The target was a stress-response A/B barrel domain-containing protein from Ktedonobacteria, or possibly one domain of it. Its site was a largely helical surface, bordered by a strand.

Target sequence: MVTHVVLVQPKAETTKEQIETVLKQAQALKDIIPGIQDAHGGKNLSQHTQGYQYGLVMHFDSMQHLQEYLPHPAHLIVAKEIVSLSDNLIEFNLAQ

Starting antibody Fv: VH: EVQLVQSGAEVKKPGSSVKVSCKASGGTFSLSAFSWVRQAPGQGLEWMGGIRPILDAINYAQKFQGRVTITADESTSTAYMELSSLRSEDTAVYYCARFQSDDDGPLSVSWGQGTLVTVSS VL: NFMLTQPHSVSESPGKTVTISCTRSSGSIGSYYVYWYQQRPGSAPTTVIYRNDKRPSGVPDRFSGSIDSSSNSASLTISGLKTEDEADYYCQSGDEIFLYLVFGGGTKLTVL

Predicted starting complex, target first:
Amino acid sequence: MVTHVVLVQPKAETTKEQIETVLKQAQALKDIIPGIQDAHGGKNLSQHTQGYQYGLVMHFDSMQHLQEYLPHPAHLIVAKEIVSLSDNLIEFNLAQ
Amino acid sequence: EVQLVQSGAEVKKPGSSVKVSCKASGGTFSLSAFSWVRQAPGQGLEWMGGIRPILDAINYAQKFQGRVTITADESTSTAYMELSSLRSEDTAVYYCARFQSDDDGPLSVSWGQGTLVTVSS
Amino acid sequence: NFMLTQPHSVSESPGKTVTISCTRSSGSIGSYYVYWYQQRPGSAPTTVIYRNDKRPSGVPDRFSGSIDSSSNSASLTISGLKTEDEADYYCQSGDEIFLYLVFGGGTKLTVL
């Protein structure tokens, strides 16, 4: 199992509704792209966010499924929207 | 079927620039990644850089940074590579390669036919 | 950043089997897909293996690809070798979104 985490630092002009909408679209990718066990996105509840106020956590069946997810057309469309709404992103992948 | 058709051969003088085009058919252009790869006479394949148009993402090999510009025009489904300050060592065949996947599939790759660029005085 | 190392040349007789290795210098060979390209003199490269071990339509099943994590390498195997298989062969890896590619140095296959 591979855990894929994306932390999002929204632009100052990005609204709550915009970021929550795109994170919902990202979570829906589990119904389109093979090998996603679950996907959760939302507001960072930490007191120590350093501006990374939102995040997405996805669990994949394998490294191969993550490798197929990242260039997948459905993911790239969502990635374009997340990038357009954000000043910065951090990606973190962990094998278990 | 995906096809890549490149612009024709060019003869250039040292110090000039060349711009090679790569017209793609089939699939969705912006969702592909395009790479530029060259091959000098008798040498192997050398990656120059690439672009993923949907993300506006561009990456250049360190060797060519400052001399290479890679662009894409979605309206014409064409990727471009421009190499400036040409030297005789830049004499090579320049290839484009397209990486794509679709709903059924695997990441496939297509190669253009190649463009010979000759740099001579 | 990493390198892919291939033997400079290999040779074998028609009907025999040859294996061309592709060793990754740092990081795991399994971190990203490996592709294999065939190039005949004067021609553009063509894909013979994609995604480690898949064959494009029209590529004979005597071409196979594999990954070996213990040696940190990929291999292209050509069985039932034919004279038309004489070509240069390149392995390629890179990153997950194909914005960084690494090619091996190429292997000249001679069929004697």
């Amino acid at each position: 199992m591979v855990t894929h985490v994306v932390l999002v630092q929204p632009k100052a002009e990005t609204t709550k509704e915009q970021i929550e909408t795109v994170l919902k679209q990202a979570q829906a990718l589990k119904d389109i792209i093979p090998g996603i066990q679950d996907a959760h996105g939302g507001k960072n509840l930490s007191q120590h966010t350093q501006g990374y106020q939102y995040g997405l956590v996805m669990h994949f069946d394998s490294m191969q499924h993550l490798q197929e997810y990242l260039p997948h057309p459905a993911h790239l469309i969502v990635a374009k929207e997340i990038v357009s709404l954000s000043d910065n992103l951090i990606e973190f992948n962990l094998a278990q | 079927e995906v096809q890549l058709v490149q612009s024709g051969a060019e003869v250039k003088k040292p110090g000039s620039s060349v711009k090679v085009s790569c017209k793609a058919s089939g699939g969705t252009f912006s969702l592909s990644a395009f790479s530029w790869v060259r091959q000098a006479p008798g040498q192997g394949l050398e990656w120059m850089g690439g672009i993923r148009p949907i993300l506006d993402a561009i990456n250049y090999a360190q060797k060519f940074q400052g001399r290479v510009t890679i662009t894409a025009d979605e309206s014409t489904s064409t990727a471009y590579m421009e190499l400036s300050s040409l030297r005789s060592e830049d004499t090579a065949v320049y290839y484009c390669a397209r990486f794509q996947s679709d709903d059924d599939g695997p990441l496939s790759v297509s190669w253009g036919q190649g463009t010979l660029v000759t740099v001579s005085s | 950043n990493f390198m892919l190392t291939q033997p400079h040349s290999v040779s074998e007789s028609p009907g025999k089997t040859v294996t061309i290795s592709c060793t990754r210098s740092s990081g795991s060979i399994g971190s990203y897909y490996v592709y294999w390209y065939q190039q005949r003199p004067g021609s553009a490269p063509t894909t013979v293996i994609y995604r480690n071990d898949k064959r494009p339509s029209g590529v004979p099943d005597r071409f196979s690809g594999s990954i070996d994590s213990s040696s940190n390498s990929a291999s292209l195997t050509i069985s039932g070798l034919k004279t038309e298989d004489e070509a240069d062969y390149y392995c390629q890896s890179g990153d997950e979104i194909f914005l960084y590619l690494v090619f091996g140095g190429g292997t000249k296959l001679t069929v004697l």

Every structure and every effect on binding described here came from computation, not from experiment. Numbering ran sequentially along each chain, and residues given without a chain label belonged to the target.

At the start, the heavy chain covered Pro71, Pro73 and the helical stretch from Leu76 to Lys80. The light chain met Leu70, Pro71 and a polar patch formed by Gln64, Gln67 and Glu68. This design was the first reference, meaning the best so far, on which a step was built and against which it was judged.

The first step was heavy-chain L55Y, replacing a leucine that rested on Ala79 and Lys80. Checked in silico, it looked like a large downgrade. The variant could not be placed reliably on the target, so it was only a guess that tyrosine was too bulky beside this helix.

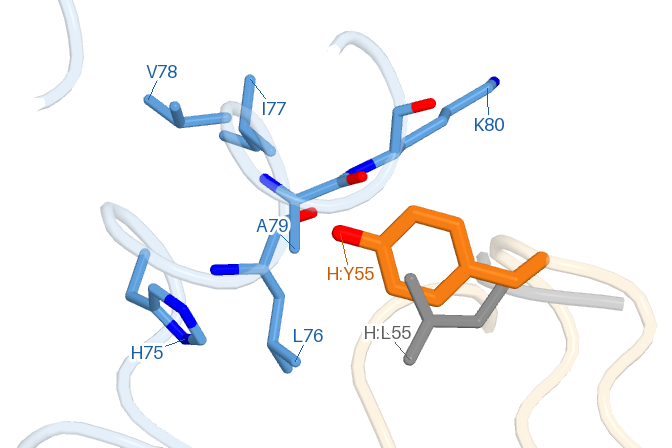
Heavy-chain L55Y laid onto the reference pose near Ala79 and Lys80, with the old side chain gray, the new one orange and target residues blue. Each close-up shows one of several predicted models, with close polar atoms joined by dashes; a bond that most other predictions lack is treated as absent in the text.

Next came heavy-chain L31M/S101Y with light-chain S31D/I97F. Heavy-chain Leu31 had touched Pro73 and Leu76, while heavy-chain Ser101 only grazed Pro71 and Pro73. Light-chain Ser31 had a backbone hydrogen bond with Gln67, and light-chain Ile97 lay against Leu70.

The variant was predicted to associate more readily, and became the reference. The methionine added Ile77, the tyrosine covered His72 and Pro73, the aspartate met Met63, and the phenylalanine added Leu76. Fuller coverage of nonpolar surface plausibly helped, though this step could credit no single replacement.

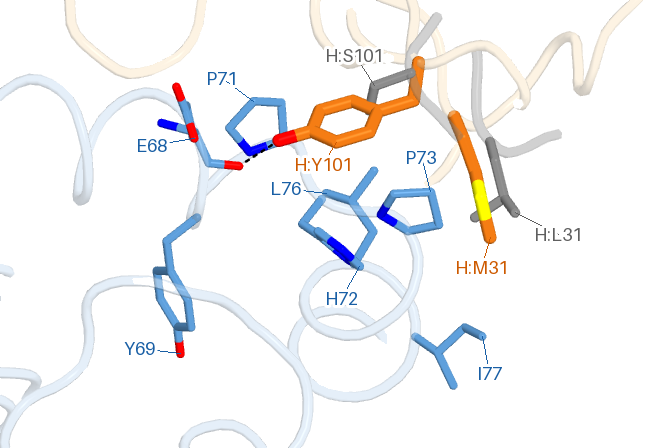
Heavy-chain L31M/S101Y beside His72, Pro73, Leu76 and Ile77.

Consider heavy-chain L55M with light-chain D31W/E96Y/F98Q. The old leucine had touched Ala79 and Lys80, the aspartate Met63, the glutamate Leu70 and Asn93, and the phenylalanine Gln67. Together, the replacements greatly worsened predicted binding. The antibody shifted, taking the methionine to Leu89 and the tryptophan to Val2, Met63 and Ala95, while heavy-chain Met31 left Pro73 and Ile77. The new contacts apparently failed to compensate for those lost along the helix.

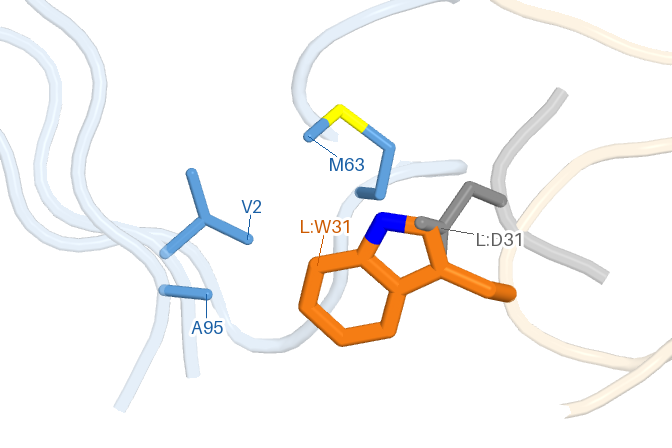
Light-chain D31W with Val2, Met63 and Ala95.

Light-chain E96M replaced a glutamate that touched Leu70 and hydrogen-bonded to Asn93, but sat near the similarly charged Glu91. In silico it looked like a wash, and the reference stayed. The methionine found no lasting contact, so relief from repulsion may have offset the lost interactions.

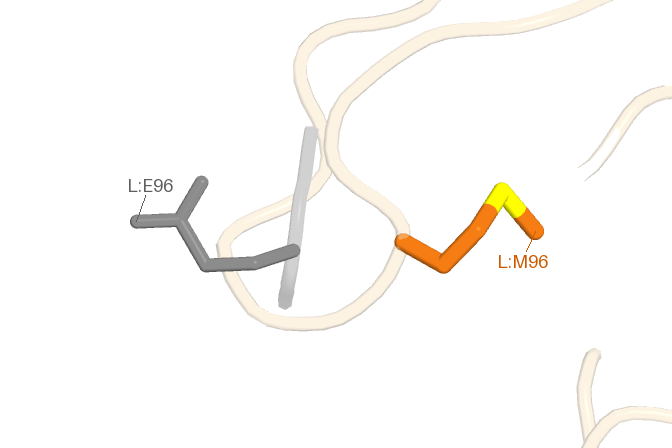
Light-chain E96M, with the old binder laid onto the new pose.

Heavy-chain L55Y/L107R then came with light-chain Y33Q/N52Q. The first leucine had touched Ala79 and Lys80, and the second Glu68 and Pro71. The light-chain tyrosine had spanned the polar patch, while the asparagine skimmed Gln64. This variant was expected to associate far less readily than the reference. No dependable model of the complex emerged, leaving the cause unresolved.

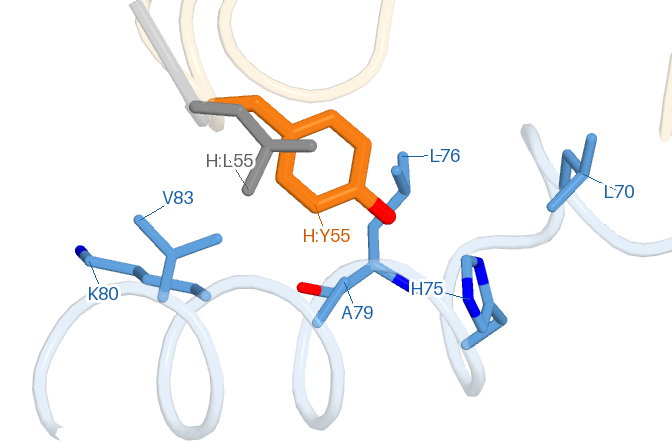
Heavy-chain L55Y laid onto the reference pose near Leu76, Ala79, Lys80 and Val83.

Take light-chain Y33N alone. The tyrosine had lain across Gln64, Gln67 and Glu68, with a hydrogen bond to Glu68 and a backbone hydrogen bond with Gln67. The replacement sharply worsened modelled binding. Asparagine offered only a hydrogen bond to Gln64, suggesting that even this polar patch favored a broad ring lying against the carbon portions of its side chains.

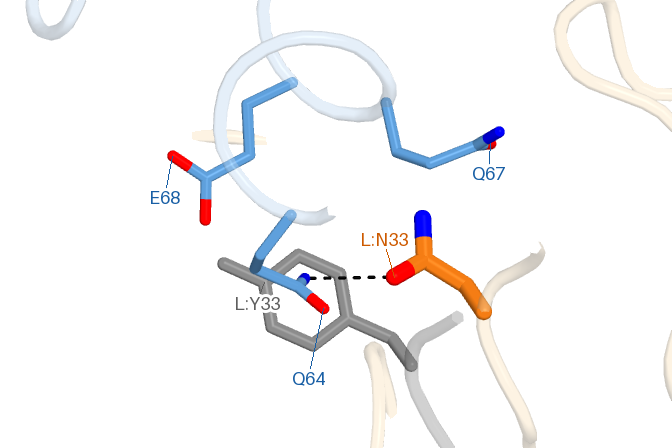
Light-chain Y33N facing Gln64, Gln67 and Glu68.

Light-chain F97L removed a ring that rested on Leu70 and Leu76. Checked computationally, it looked like a downgrade. Leucine kept Leu70 but exchanged Leu76 for Pro71, while heavy-chain Arg52 lost Pro71. The cost may have come from rearrangement around the loop, though the contacts did not settle it.

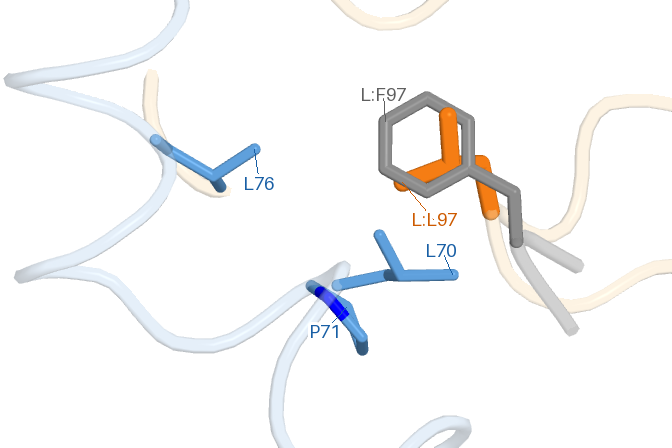
Light-chain F97L among Leu70, Pro71 and Leu76.

The following step joined heavy-chain Y101I to light-chain R51H/E96K/F98L. The tyrosine had covered His72 and Pro73, and the arginine had formed a salt bridge with Glu68. The glutamate had met Leu70 and Asn93, and the phenylalanine Gln67. The variant was computed to associate much less readily. Its placement was uncertain, and losing the salt bridge, since histidine is mostly uncharged, was just one possible cause.

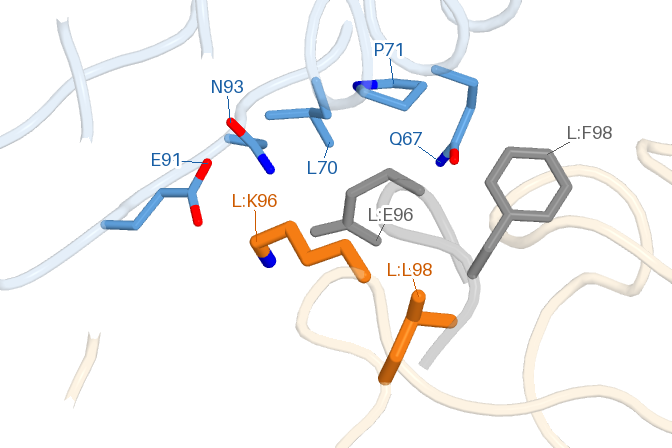
Light-chain E96K/F98L near Gln67, Leu70, Glu91 and Asn93.

Now consider light-chain Y32L, at a tyrosine that leaned on Met63 and Gln67. It made predicted binding far worse. Leucine merely brushed Gln64 and Gln67, and neighboring light-chain Tyr33 lost its backbone hydrogen bond. The ring probably supplied both the reach to Met63 and support for its own loop.

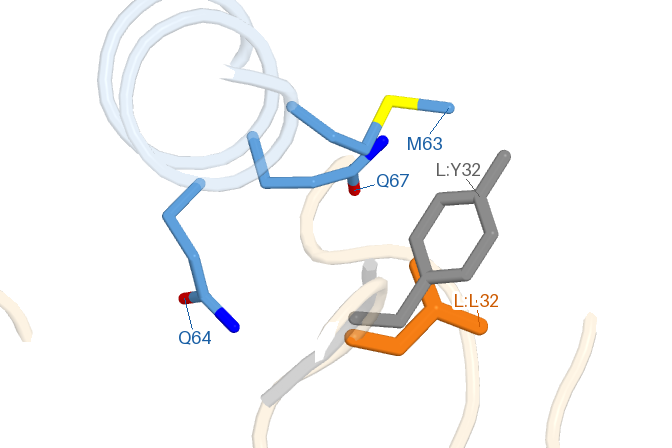
Light-chain Y32L beside Met63, Gln64 and Gln67.

Heavy-chain I54S was combined with light-chain Y33F/E96H/F97W. The isoleucine had touched Leu76 and Lys80, the tyrosine the polar patch, the glutamate Leu70 and Asn93, and the phenylalanine Leu70 and Leu76. In silico, the set looked like a major downgrade.

Serine scarcely reached the helix, and the new phenylalanine covered the polar patch without the hydrogen bonds. Histidine kept only Leu70, while tryptophan added His75. Lost packing and lost hydrogen bonds could both have contributed.

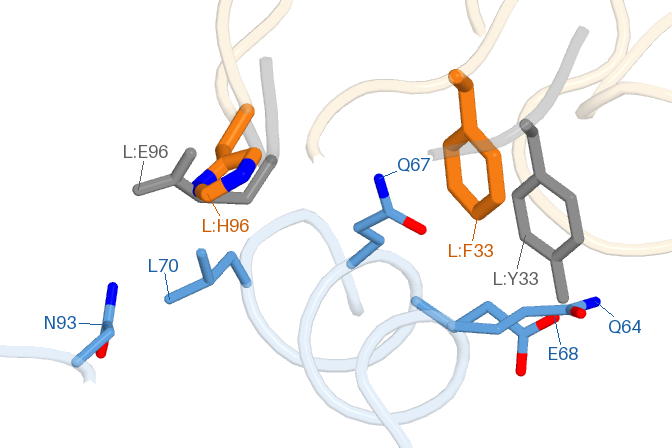
Light-chain Y33F/E96H with Gln64, Gln67, Glu68, Leu70 and Asn93.

Heavy-chain R52Y replaced an arginine lying against Pro71 and Leu76. The variant was predicted to associate far less readily than the reference. Tyrosine kept only Leu76, heavy-chain Leu55 lost Lys80, and heavy-chain Leu107 lost Glu68 and Pro71. A rigid ring perhaps disturbed packing that the long, flexible arginine had allowed.

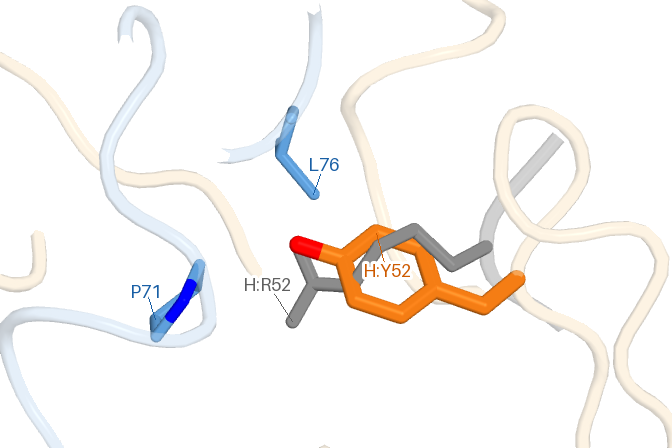
Heavy-chain R52Y next to Pro71 and Leu76.

Take light-chain F98N, where the phenylalanine had rested on Gln67. It improved modelled binding and was carried into the reference. Asparagine had no persistent target contact, but light-chain Asp31 traded Met63 for a backbone hydrogen bond with Gln67, and heavy-chain Pro106 took over from heavy-chain Leu107 at Glu68. Any benefit seemed indirect, and that hydrogen bond alone could not explain it, having also appeared in poorer variants.

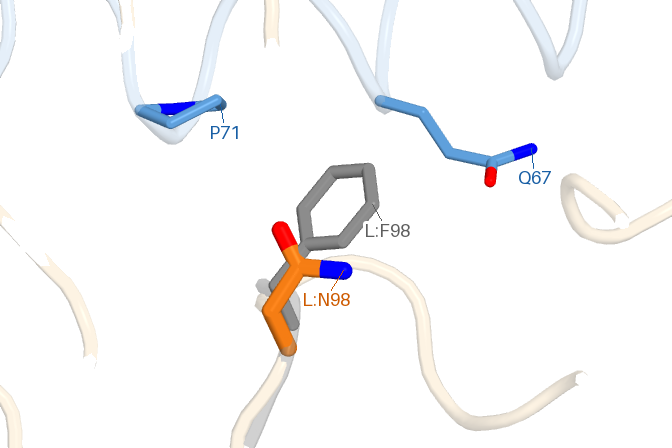
Light-chain F98N near Gln67 and Pro71.

Light-chain Y32V replaced a tyrosine that, in this new reference, lay against Met63. Checked in silico, it looked like a steep downgrade. Valine only grazed Gln67, and light-chain Phe97 lost Leu76. As with leucine, a smaller hydrophobic side chain apparently could not match the ring's reach.

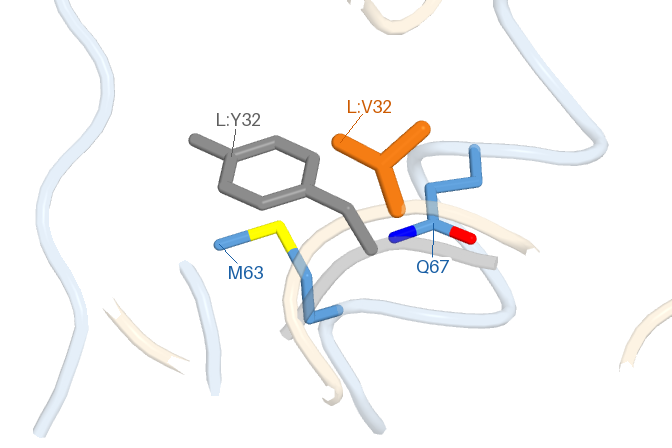
Light-chain Y32V with Met63 and Gln67.

Light-chain F97G removed the side chain that touched Leu70 and Leu76. The variant was expected to associate more readily, and became the reference. Glycine hardly met Leu70, but heavy-chain Arg52 regained Pro71 and heavy-chain Leu55 reached Leu76. Because leucine had fared worse than phenylalanine here, smaller size alone was no explanation. Glycine's backbone freedom may have mattered, as may the newly adjacent light-chain Asn98.

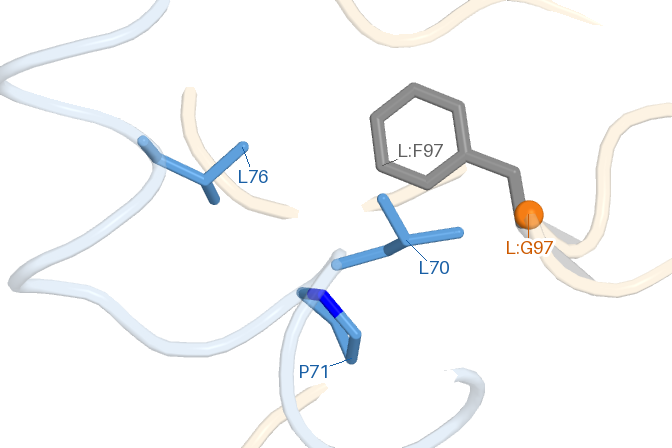
Light-chain F97G beside Leu70, Pro71 and Leu76.

Consider heavy-chain M31L, which restored the starting residue where methionine spanned Pro73, Leu76 and Ile77. It worsened predicted binding. Leucine held only Leu76. This reversal isolated one of the earlier combined replacements, and suggested that methionine's longer, unbranched side chain followed the helix surface better.

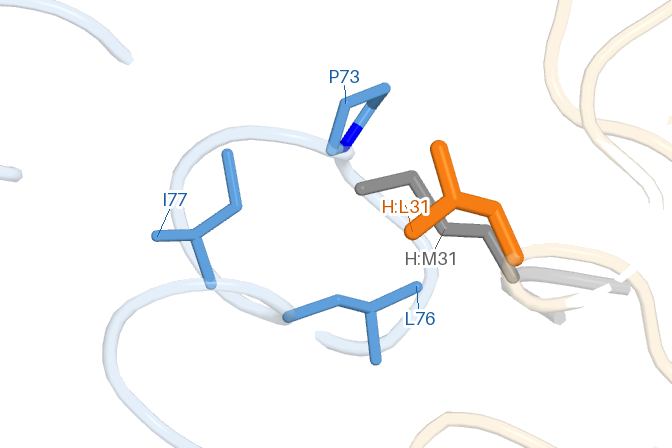
Heavy-chain M31L against Pro73, Leu76 and Ile77.

Heavy-chain I54L/L55K came with light-chain D95I/G97S. The heavy-chain pair had together covered Leu76, Ala79 and Lys80, while the light-chain aspartate and glycine skimmed Gln67 and Leu70, respectively. Computationally, this looked like a large downgrade. The complex could not be modelled with confidence, so repulsion between the new lysine and Lys80 remained a conjecture.

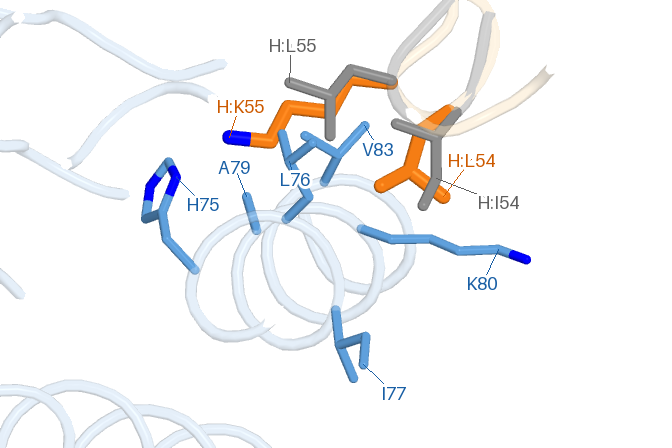
Heavy-chain I54L/L55K laid onto the reference pose near Leu76, Ala79 and Lys80.

Light-chain Y33I replaced the tyrosine that covered the polar patch and hydrogen-bonded with Gln67 and Glu68. The variant was predicted to associate less readily than the reference. Isoleucine touched only Glu68, and heavy-chain Tyr101 lost His72 and Pro73, so the disturbance seemed to spread across the interface.

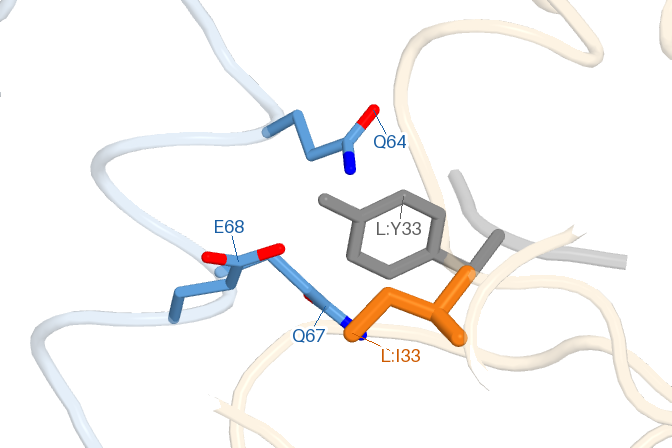
Light-chain Y33I beside Gln64, Gln67 and Glu68.

Take light-chain Y33T, at the same tyrosine over Gln64, Gln67 and Glu68. It worsened computed binding. Threonine only brushed Gln64, and although light-chain Asn52 gained a hydrogen bond there, light-chain Asp31 lost its bond with Gln67. A hydroxyl on a short side chain appeared to be no substitute for one carried on a ring.

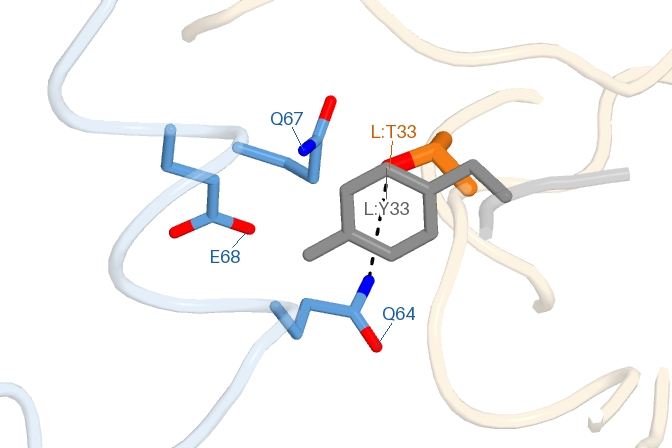
Light-chain Y33T beside Gln64, Gln67 and Glu68.

The best design overall therefore carried heavy-chain L31M/S101Y and light-chain S31D/I97G/F98N. It was predicted to bind far better than the start, with a confidently modelled interface.

Final sequence: VH: EVQLVQSGAEVKKPGSSVKVSCKASGGTFSMSAFSWVRQAPGQGLEWMGGIRPILDAINYAQKFQGRVTITADESTSTAYMELSSLRSEDTAVYYCARFQYDDDGPLSVSWGQGTLVTVSS VL: NFMLTQPHSVSESPGKTVTISCTRSSGSIGDYYVYWYQQRPGSAPTTVIYRNDKRPSGVPDRFSGSIDSSSNSASLTISGLKTEDEADYYCQSGDEGNLYLVFGGGTKLTVL

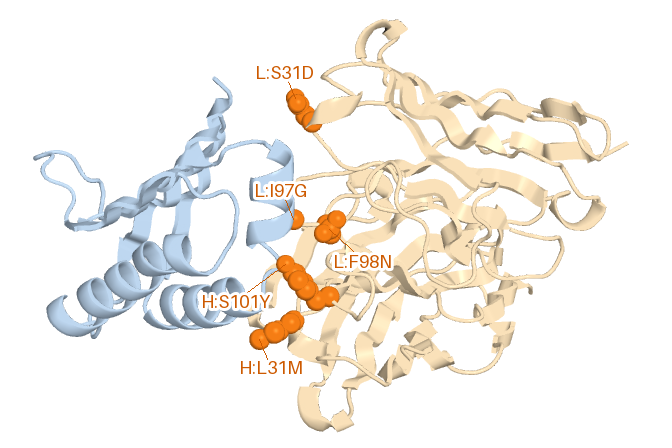
The whole final complex, with the target pale blue, the binder pale orange and side chains that differed from the start as orange spheres.

So what did this target want? From Pro71 to Lys80, the predictions favored broad, mostly nonpolar packing. Single replacements supported the long, flexible heavy-chain Met31 and heavy-chain Arg52, and favored leucine over tyrosine at heavy-chain position 55. The heavy-chain residues Ile54, Tyr101 and Leu107 completed that surface, though they were changed only in combinations.

From Met63 to Glu68, the predictions favored tyrosines at light-chain positions 32 and 33, the first reaching Met63 and the second covering the polar patch while hydrogen-bonding to it. Light-chain Arg51 supplied a positive partner for Glu68, although it was never tested alone. Nearby, the predictions favored glycine and asparagine at light-chain positions 97 and 98, despite their scant contact, and tolerated glutamate or methionine at light-chain position 96.

They argued against shrinking either of those light-chain tyrosines, against putting tyrosine at heavy-chain position 52 or 55, and against assuming that every large side chain touching the target was helping.